# Substitutions in a minibinder against TATA-box-binding protein

The target was TATA-box-binding protein from Halobacteria.

Target sequence: MNNSSIVNVVGGGSIHRELNLPQVYQDFPDGDLEYEPEAFAALVIRYDSPKGTVMLYTSGKYSLAGARSIEQAYEVNTRFVESMEQMLGHEITDQEFEVRYLVGTADFGTELNLNTIIPILGVEQIEYEPEQFPGLFYRPPGRDWFSLLFGSGKVVFSGVKDEKELEQAYREVENKISQIL

Starting binder: MTKKEKKRKEIKKLIKEIEKYLKKYPGLKKVLPPEYKGLKIIEKALEKGKGGSNLSFVKIYHNLFKTIYNIASQ

Folding the sequences together gives this model.
């Protein structure tokens, strides 16, 4: 996979307990905290090293976004959970966290004629309205991910679950359009 | 200016940039619908003089839109 980059990793989890967010805001021992419930229901906890942002709700459910790799997303989650345990004074043995999807970019390394690609990928799987957006939207059947192909040879993948699936999605599209590469 | 007011000012700037990208390429909405919905909620709070605690969230969206916009614009 050539010139790839992870743009955003999105995860979600729960610590399976209701929280007093104003109290968590006062007591939470890590990260940069922001809490304005009149504007946004979540307590926001920003981490810079590694990069990631946790959005924590009263239900104990949370989202994690902004990580640059799967490994870093889990590292941020570990810091978040450890800080929550420290604040609560006991282990949280029933917490759950998983990466839900990521957005990544790659490059086929050559210009693409997107009009030629449409019948190869299948007109029913494609949205391409170049007067509105220069990217060819491709949603393969049976996949949770989709892609945007650009005439430059750049491609965006969204909805893959990890770096392995990003590589697999790239190879799948590459193989389908290989005759014009 | 307070920390919150500085953050609200930066959020407004970033949302204006995202709106500029979307004006040029309306199809960008099709790629990122869940994140787009969150931005509208934040924008409404700013109109009421609220917000600022979600700057980190807005930066994540802005980086995503900017990245795709740059690819689209070559």
């Amino acid at each position: 996979m050539n010139n790839s980059s992870i743009v955003n990793v999105v995860g979600g989890g729960s610590i399976h307990r209701e929280l007093n967010l104003p109290q968590v805001y006062q007591d939470f021992p890590d990260g940069d905290l922001e809490y304005e419930p009149e504007a946004f229901a979540a307590l926001v906890i920003r981490y810079d090293s590694p990069k990631g942002t946790v959005m924590l709700y009263t239900s104990g459910k949370y989202s994690l976004a902004g990580a640059r790799s799967i490994e870093q997303a889990y590292e941020v989650n570990t810091r978040f959970v450890e800080s929550m345990e420290q604040m609560l004074g006991h282990e949280i043995t029933d917490q759950e966290f998983e990466v839900r999807y990521l957005v990544g970019t790659a490059d086929f390394g050559t210009e693409l004629n997107l009009n030629t690609i449409i019948p190869i990928l299948g007109v029913e799987q494609i949205e391409y309205e170049p007067e509105q957006f220069p990217g060819l939207f491709y949603r393969p059947p049976g996949r949770d991910w989709f892609s945007l192909l650009f005439g430059s040879g750049k491609v965006v993948f969204s909805g893959v679950k990890d770096e392995k699936e990003l590589e697999q999605a790239y190879r799948e599209v590459e193989n389908k359009i290989s005759q014009i590469l | 200016m307070t920390k919150k007011e500085k953050k609200r000012k930066e959020i407004k700037k970033l949302i204006k940039e995202i709106e500029k990208y979307l004006k040029k390429y309306p199809g960008l909405k099709k790629v990122l619908p869940p994140e787009y919905k969150g931005l509208k909620i934040i924008e409404k709070a700013l109109e009421k003089g609220k917000g600022g605690s979600n700057l980190s969230f807005v930066k994540i969206y802005h980086n995503l839109f900017k990245t795709i916009y740059n690819i689209a614009s070559q």

All structures and binding outcomes here were computed predictions, and none was measured experimentally.

## Alanine 45 to isoleucine and isoleucine 68 to asparagine

These substitutions made for a worse predicted binder than the reference (the best design so far, here the starting one). Binder Ala45 had only grazed target Ala39, while Ile68 had packed against target Val156. The candidate could not be placed reliably, perhaps because polar asparagine suited that hydrophobic site poorly.

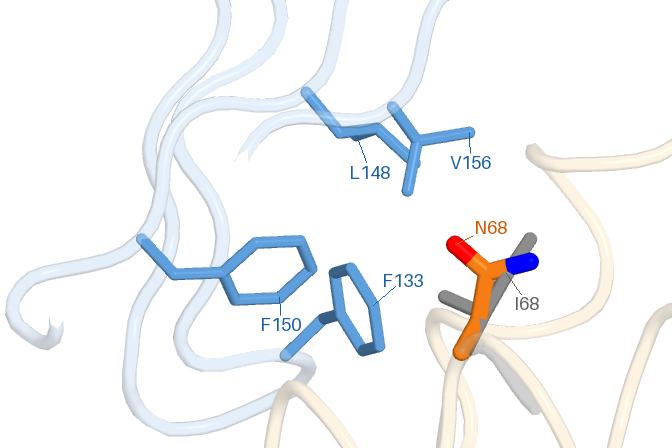
Isoleucine 68 to asparagine near target Phe133 and Val156, with the old side chain gray, the new one orange and target residues blue. Here and below, any dashes link polar atoms that lie close in one sampled model; the description keeps to bonds found in a majority of the models.

## Lysine 30 to asparagine and isoleucine 60 to valine

This candidate was predicted to bind about as well as the reference, which was kept. Binder Asn30 lost the lysine's marginal contacts with target Glu127, Glu129 and Phe137. The shorter Val60 still rested on target Gly66 but no longer on Ala65, apparently a tolerable loss.

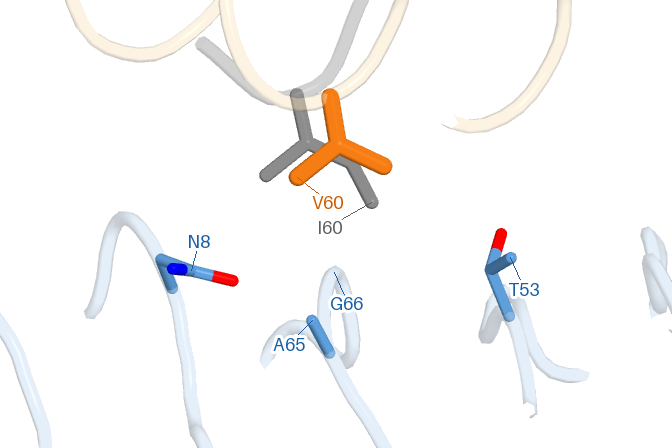
Isoleucine 60 to valine near target Ala65 and Gly66.

## Lysine 50 to glycine and threonine 67 to leucine

Modeling suggested that the binder gained affinity, and this candidate became the reference. Binder Lys50 had lain against target Glu38, whereas Gly50 only brushed target Glu36 and Ala39. Leu67 kept the threonine's contact with target Val7, and nearby Ser53 gained one with target Glu36. A more flexible loop or a more hydrophobic partner for Val7 could have helped.

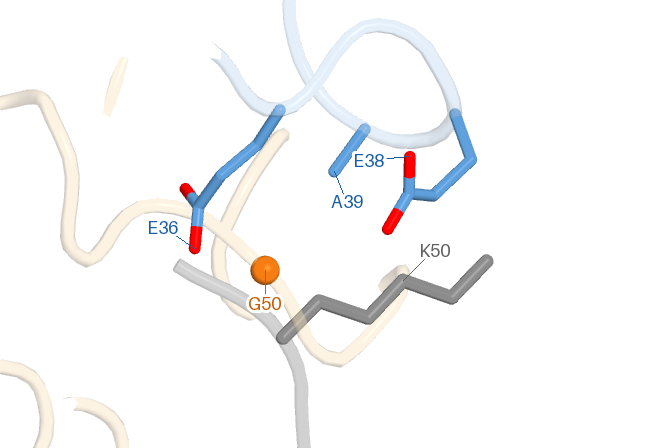
Lysine 50 to glycine near target Glu36, Glu38 and Ala39.

## Glycine 51 to glutamate and isoleucine 68 to aspartate

Relative to the reference, predicted binding was far worse, with no dependable bound arrangement. The backbone of binder Gly51 had hydrogen-bonded to target Glu36, and Ile68 had sat against target Phe133 and Val156. Both substitutions introduced negative charge, plausibly repelled by Glu36 in one case and costly to bury in the other.

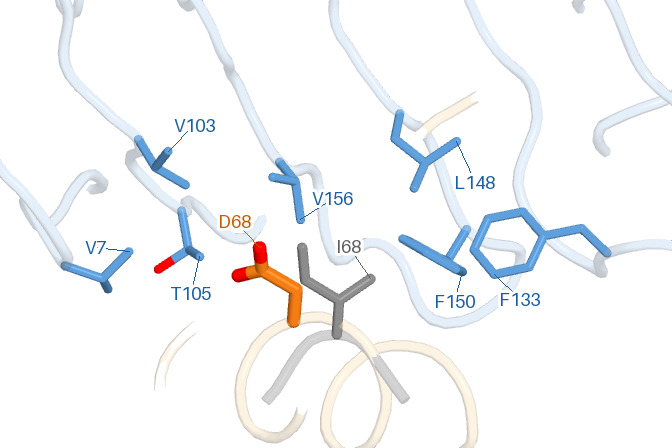
Isoleucine 68 to aspartate, laid onto the reference pose, near target Phe133 and Val156.

## Valine 31 to alanine and proline 34 to asparagine

Predicted affinity improved greatly, and both substitutions were carried forward. Binder Val31 had contacted target Phe133, Phe137 and Leu148, while Ala31 retained only Phe137. Asn34 lay against target Tyr101, as the proline had. The smaller residue may have seated the second helix better, but the contacts did not explain so large a gain.

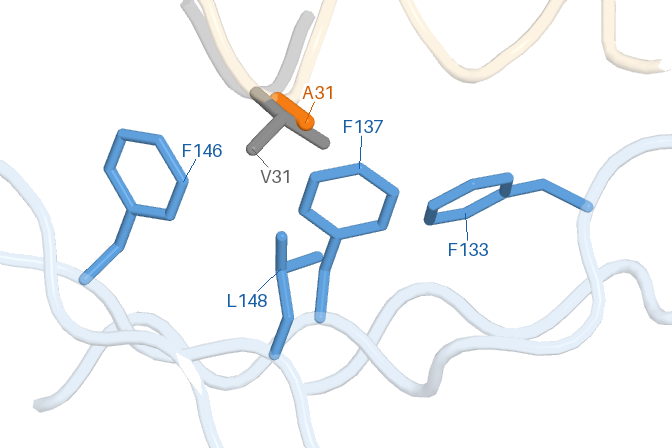
Valine 31 to alanine near target Phe133, Phe137 and Leu148.

## Leucine 32 to lysine and asparagine 34 to phenylalanine

This candidate was expected to bind far less avidly than the reference. Binder residue 32 exchanged a faint contact with target Val103 for one with Phe146, and Phe34 lost the contact with target Tyr101. Hydrogen bonds from binder Glu35 to target Tyr101 and from Ser53 to target Glu36 also disappeared, suggesting a wider disturbance.

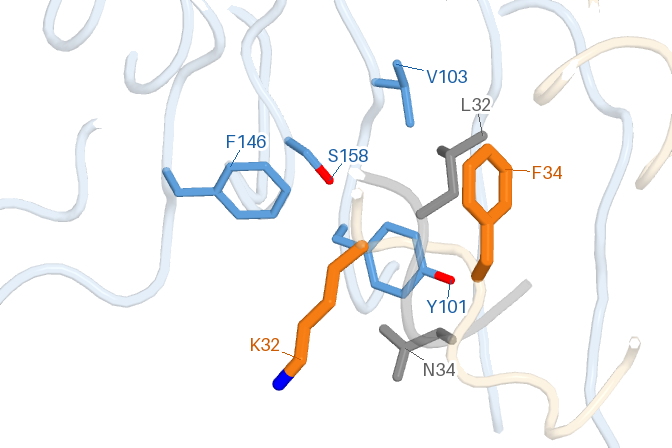
Leucine 32 to lysine and asparagine 34 to phenylalanine near target Tyr101, Val103 and Phe146.

## Alanine 31 to phenylalanine and lysine 48 to tyrosine

The pair made for a worse predicted binder. Binder Phe31 left target Phe137 for a broader patch including Phe146, Leu148 and Val156, while Tyr48 lost the lysine's light touch on target Glu38 and Ala39. Binder Pro26 and Lys30 came away from target Gln132 and Phe137, so the large ring may have displaced their helix.

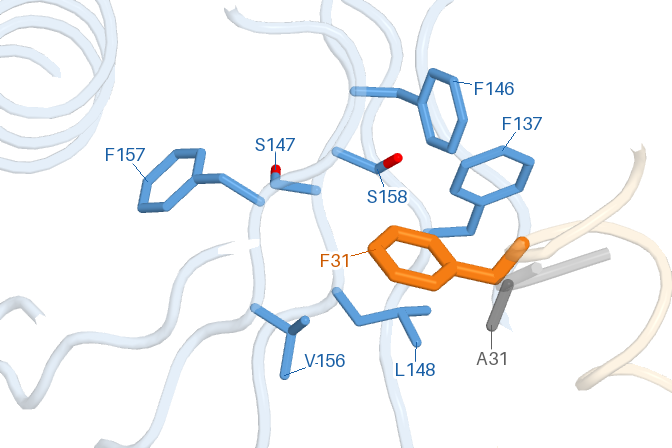
Alanine 31 to phenylalanine near target Phe137, Phe146, Leu148 and Val156.

## Glutamate 35 to aspartate and leucine 67 to glutamine

This candidate was predicted to bind less avidly than the reference. Binder Asp35 lost the glutamate's hydrogen bond to target Tyr101, probably for lack of reach, and neighboring Asn34 also left that ring. Gln67 still met target Val7, but set a polar amide beside a hydrophobic group. Either substitution could have been responsible.

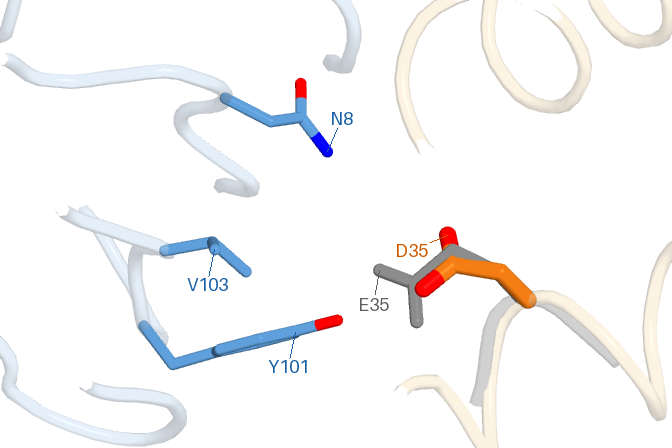
Glutamate 35 to aspartate near target Asn8 and Tyr101.

## Lysine 30 to valine and glycine 51 to lysine

Modeling suggested a loss of affinity. Binder Val30 stayed against target Phe137 but could not form the salt bridge that Lys30 now made with target Glu127. Lys51 preserved the backbone hydrogen bond to target Glu36. Since Asn30 had been tolerated in an earlier reference, the cost may instead have come from valine's poor fit in helices or from stiffening the loop.

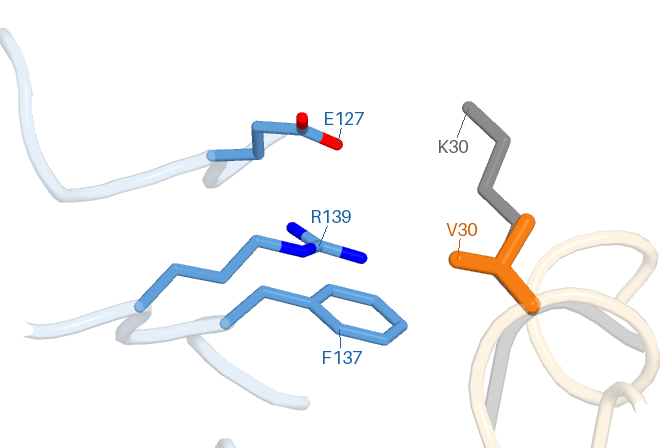
Lysine 30 to valine near target Glu127 and Phe137.

## Glutamate 35 to tyrosine and phenylalanine 57 to methionine

Computed binding was about equivalent to that of the reference, which was retained. Binder Tyr35 traded the hydrogen bond to target Tyr101 for one to Asn8 and packed against target Asn8, Val10, Tyr101 and Val103. Met57 covered target Thr53, Met55 and Ala65 as phenylalanine had, suggesting that hydrophobic bulk sufficed there.

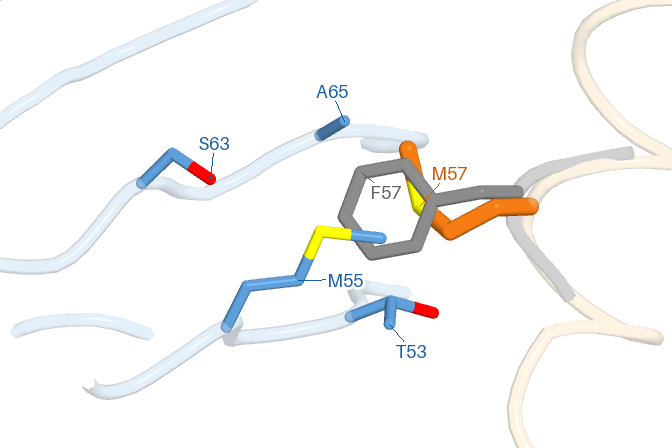
Phenylalanine 57 to methionine near target Thr53, Met55 and Ala65.

## Glutamate 35 to leucine and isoleucine 71 to glycine

Predicted affinity worsened sharply, and the complex could not be modeled with confidence. Binder Leu35 had no group to replace the hydrogen bond to target Tyr101. Gly71 removed a side chain that had rested on target Phe150 and Lys154, and may also have weakened the final helix.

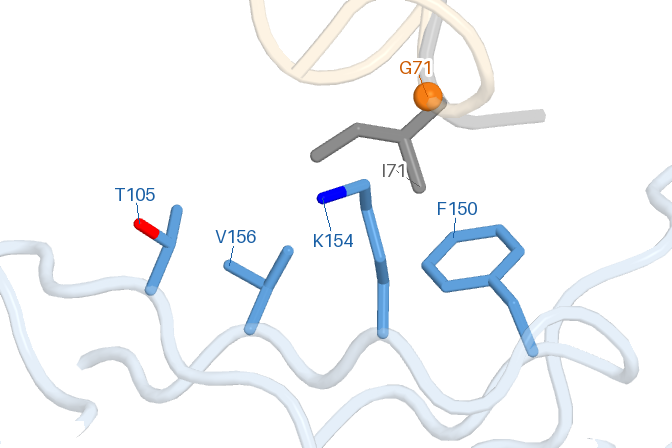
Isoleucine 71 to glycine, laid onto the reference pose, near target Phe150 and Lys154.

## Glycine 52 to alanine and leucine 67 to valine

This candidate was expected to bind more avidly and became the reference. Binder Ala52 kept the backbone hydrogen bond to target Glu36, and Val67 remained against target Val7. Elsewhere, binder Arg8 gained a salt bridge with target Glu36, while Ile41 and Ala45 settled onto target Phe40 and Ala39. Alanine may have steadied the loop, though neither substitution was tested alone.

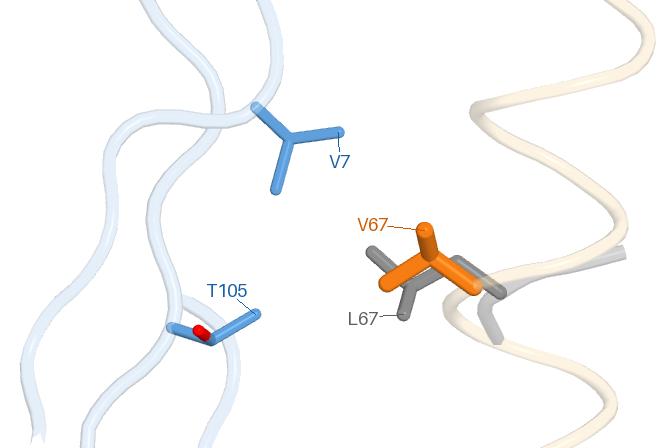
Leucine 67 to valine near target Val7 and Thr105.

## Lysine 12 to isoleucine and isoleucine 41 to glutamine

These substitutions left predicted binding essentially unchanged and were not adopted. Binder residue 12 had no lasting target contact in either form. Gln41 lost the packing against target Phe40, and the salt bridge between binder Arg8 and target Glu36 vanished, so neither interaction appeared essential.

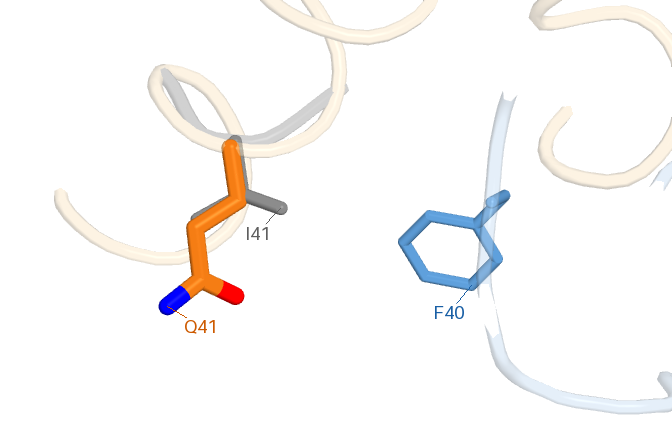
Isoleucine 41 to glutamine near target Phe40.

## Glycine 27 to serine and isoleucine 60 to tyrosine

This candidate was predicted to bind less avidly than the reference. Binder Ser27 touched target Phe133 and Phe137 but lost the glycine's backbone hydrogen bond to target Gln132. Tyr60 stayed on target Ala65 and Gly66 and added a hydrogen bond to Thr53. However, binder Ile68 and Ile71 lost target Phe133 and Thr105, hinting that added bulk had shifted the final helix.

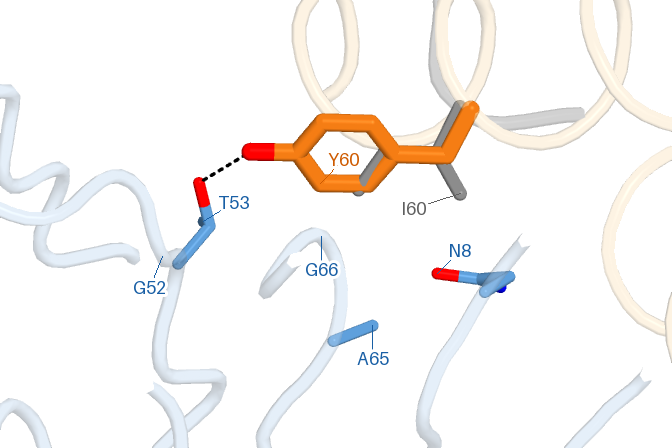
Isoleucine 60 to tyrosine near target Thr53, Ala65 and Gly66.

## Asparagine 34 to lysine and valine 67 to threonine

Modeling suggested that the binder roughly retained its affinity, and the reference stood. Binder Lys34 packed against target Tyr101, replacing the hydrogen bond that Asn34 made in this reference. Thr67, similar in shape to valine, maintained contact with target Val7.

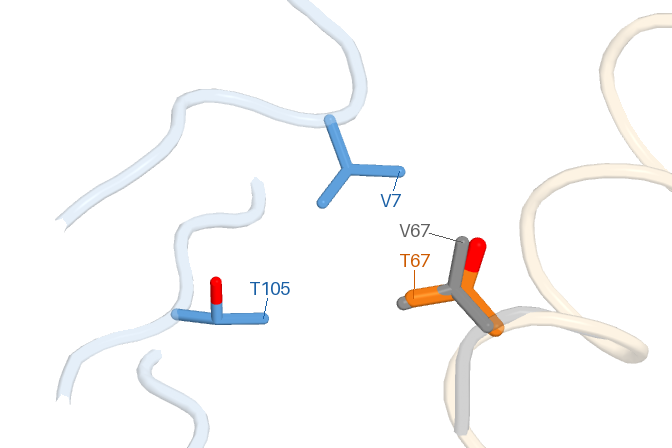
Valine 67 to threonine near target Val7 and Thr105.

## Tyrosine 25 to glutamate and valine 67 to threonine

Predicted binding was worse than for the reference. Binder Glu25 still met target Phe133 and Pro134, and Thr67 still met target Val7, but Gly27, Ala31 and Ile68 lost contacts with target Gln132, Phe137 and Phe133, respectively. Because the preceding candidate had tolerated Thr67, the likelier cause was a charge replacing an aromatic ring on a hydrophobic surface.

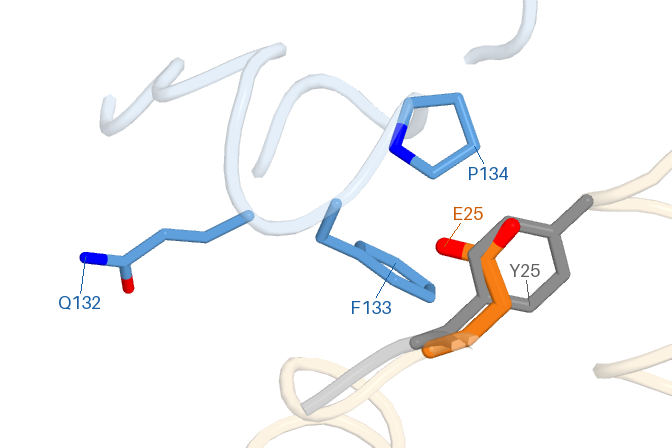
Tyrosine 25 to glutamate near target Phe133 and Pro134.

## The resulting design and the target's preferences

The best design carried valine 31 to alanine, proline 34 to asparagine, lysine 50 to glycine, glycine 52 to alanine and threonine 67 to valine. It was predicted to bind far better than the starting binder, with a confidently modeled interface.

Final binder: MTKKEKKRKEIKKLIKEIEKYLKKYPGLKKALPNEYKGLKIIEKALEKGGGASNLSFVKIYHNLFKVIYNIASQ

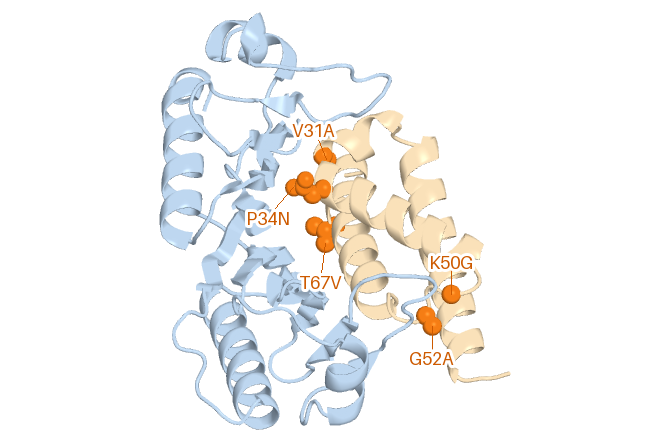
The final complex, with the target pale blue, the binder pale orange and side chains that differ from the start as orange spheres.

The predictions favored a hydrophobic face on the binder's final helix, laid across the target's strands. This comprised phenylalanine or methionine at 57 over target Met55, isoleucine or valine at 60 over target Gly66, Leu64 and Val67 at target Val7, and Ile68 and Ile71 at target Val156 and Phe150. Threonine was also tolerated at 67. Beside target Phe133 and Phe137, they favored aromatic Tyr25 and small Gly27 and Ala31 in the binder.

At the edges, the predictions favored asparagine or lysine at binder position 34 and a long hydrogen-bonding residue at 35, both facing target Tyr101. They also favored a binder loop of Gly50, Gly51, Ala52 and Ser53 that offered backbone hydrogen bonds to target Glu36.

They disfavored candidates with polar residues at binder position 68, glycine at 71, charge at 25 or 51, or large rings at 31, 34 or 60, even when those rings added contacts. Because substitutions came in pairs, these preferences for individual positions remained inferences.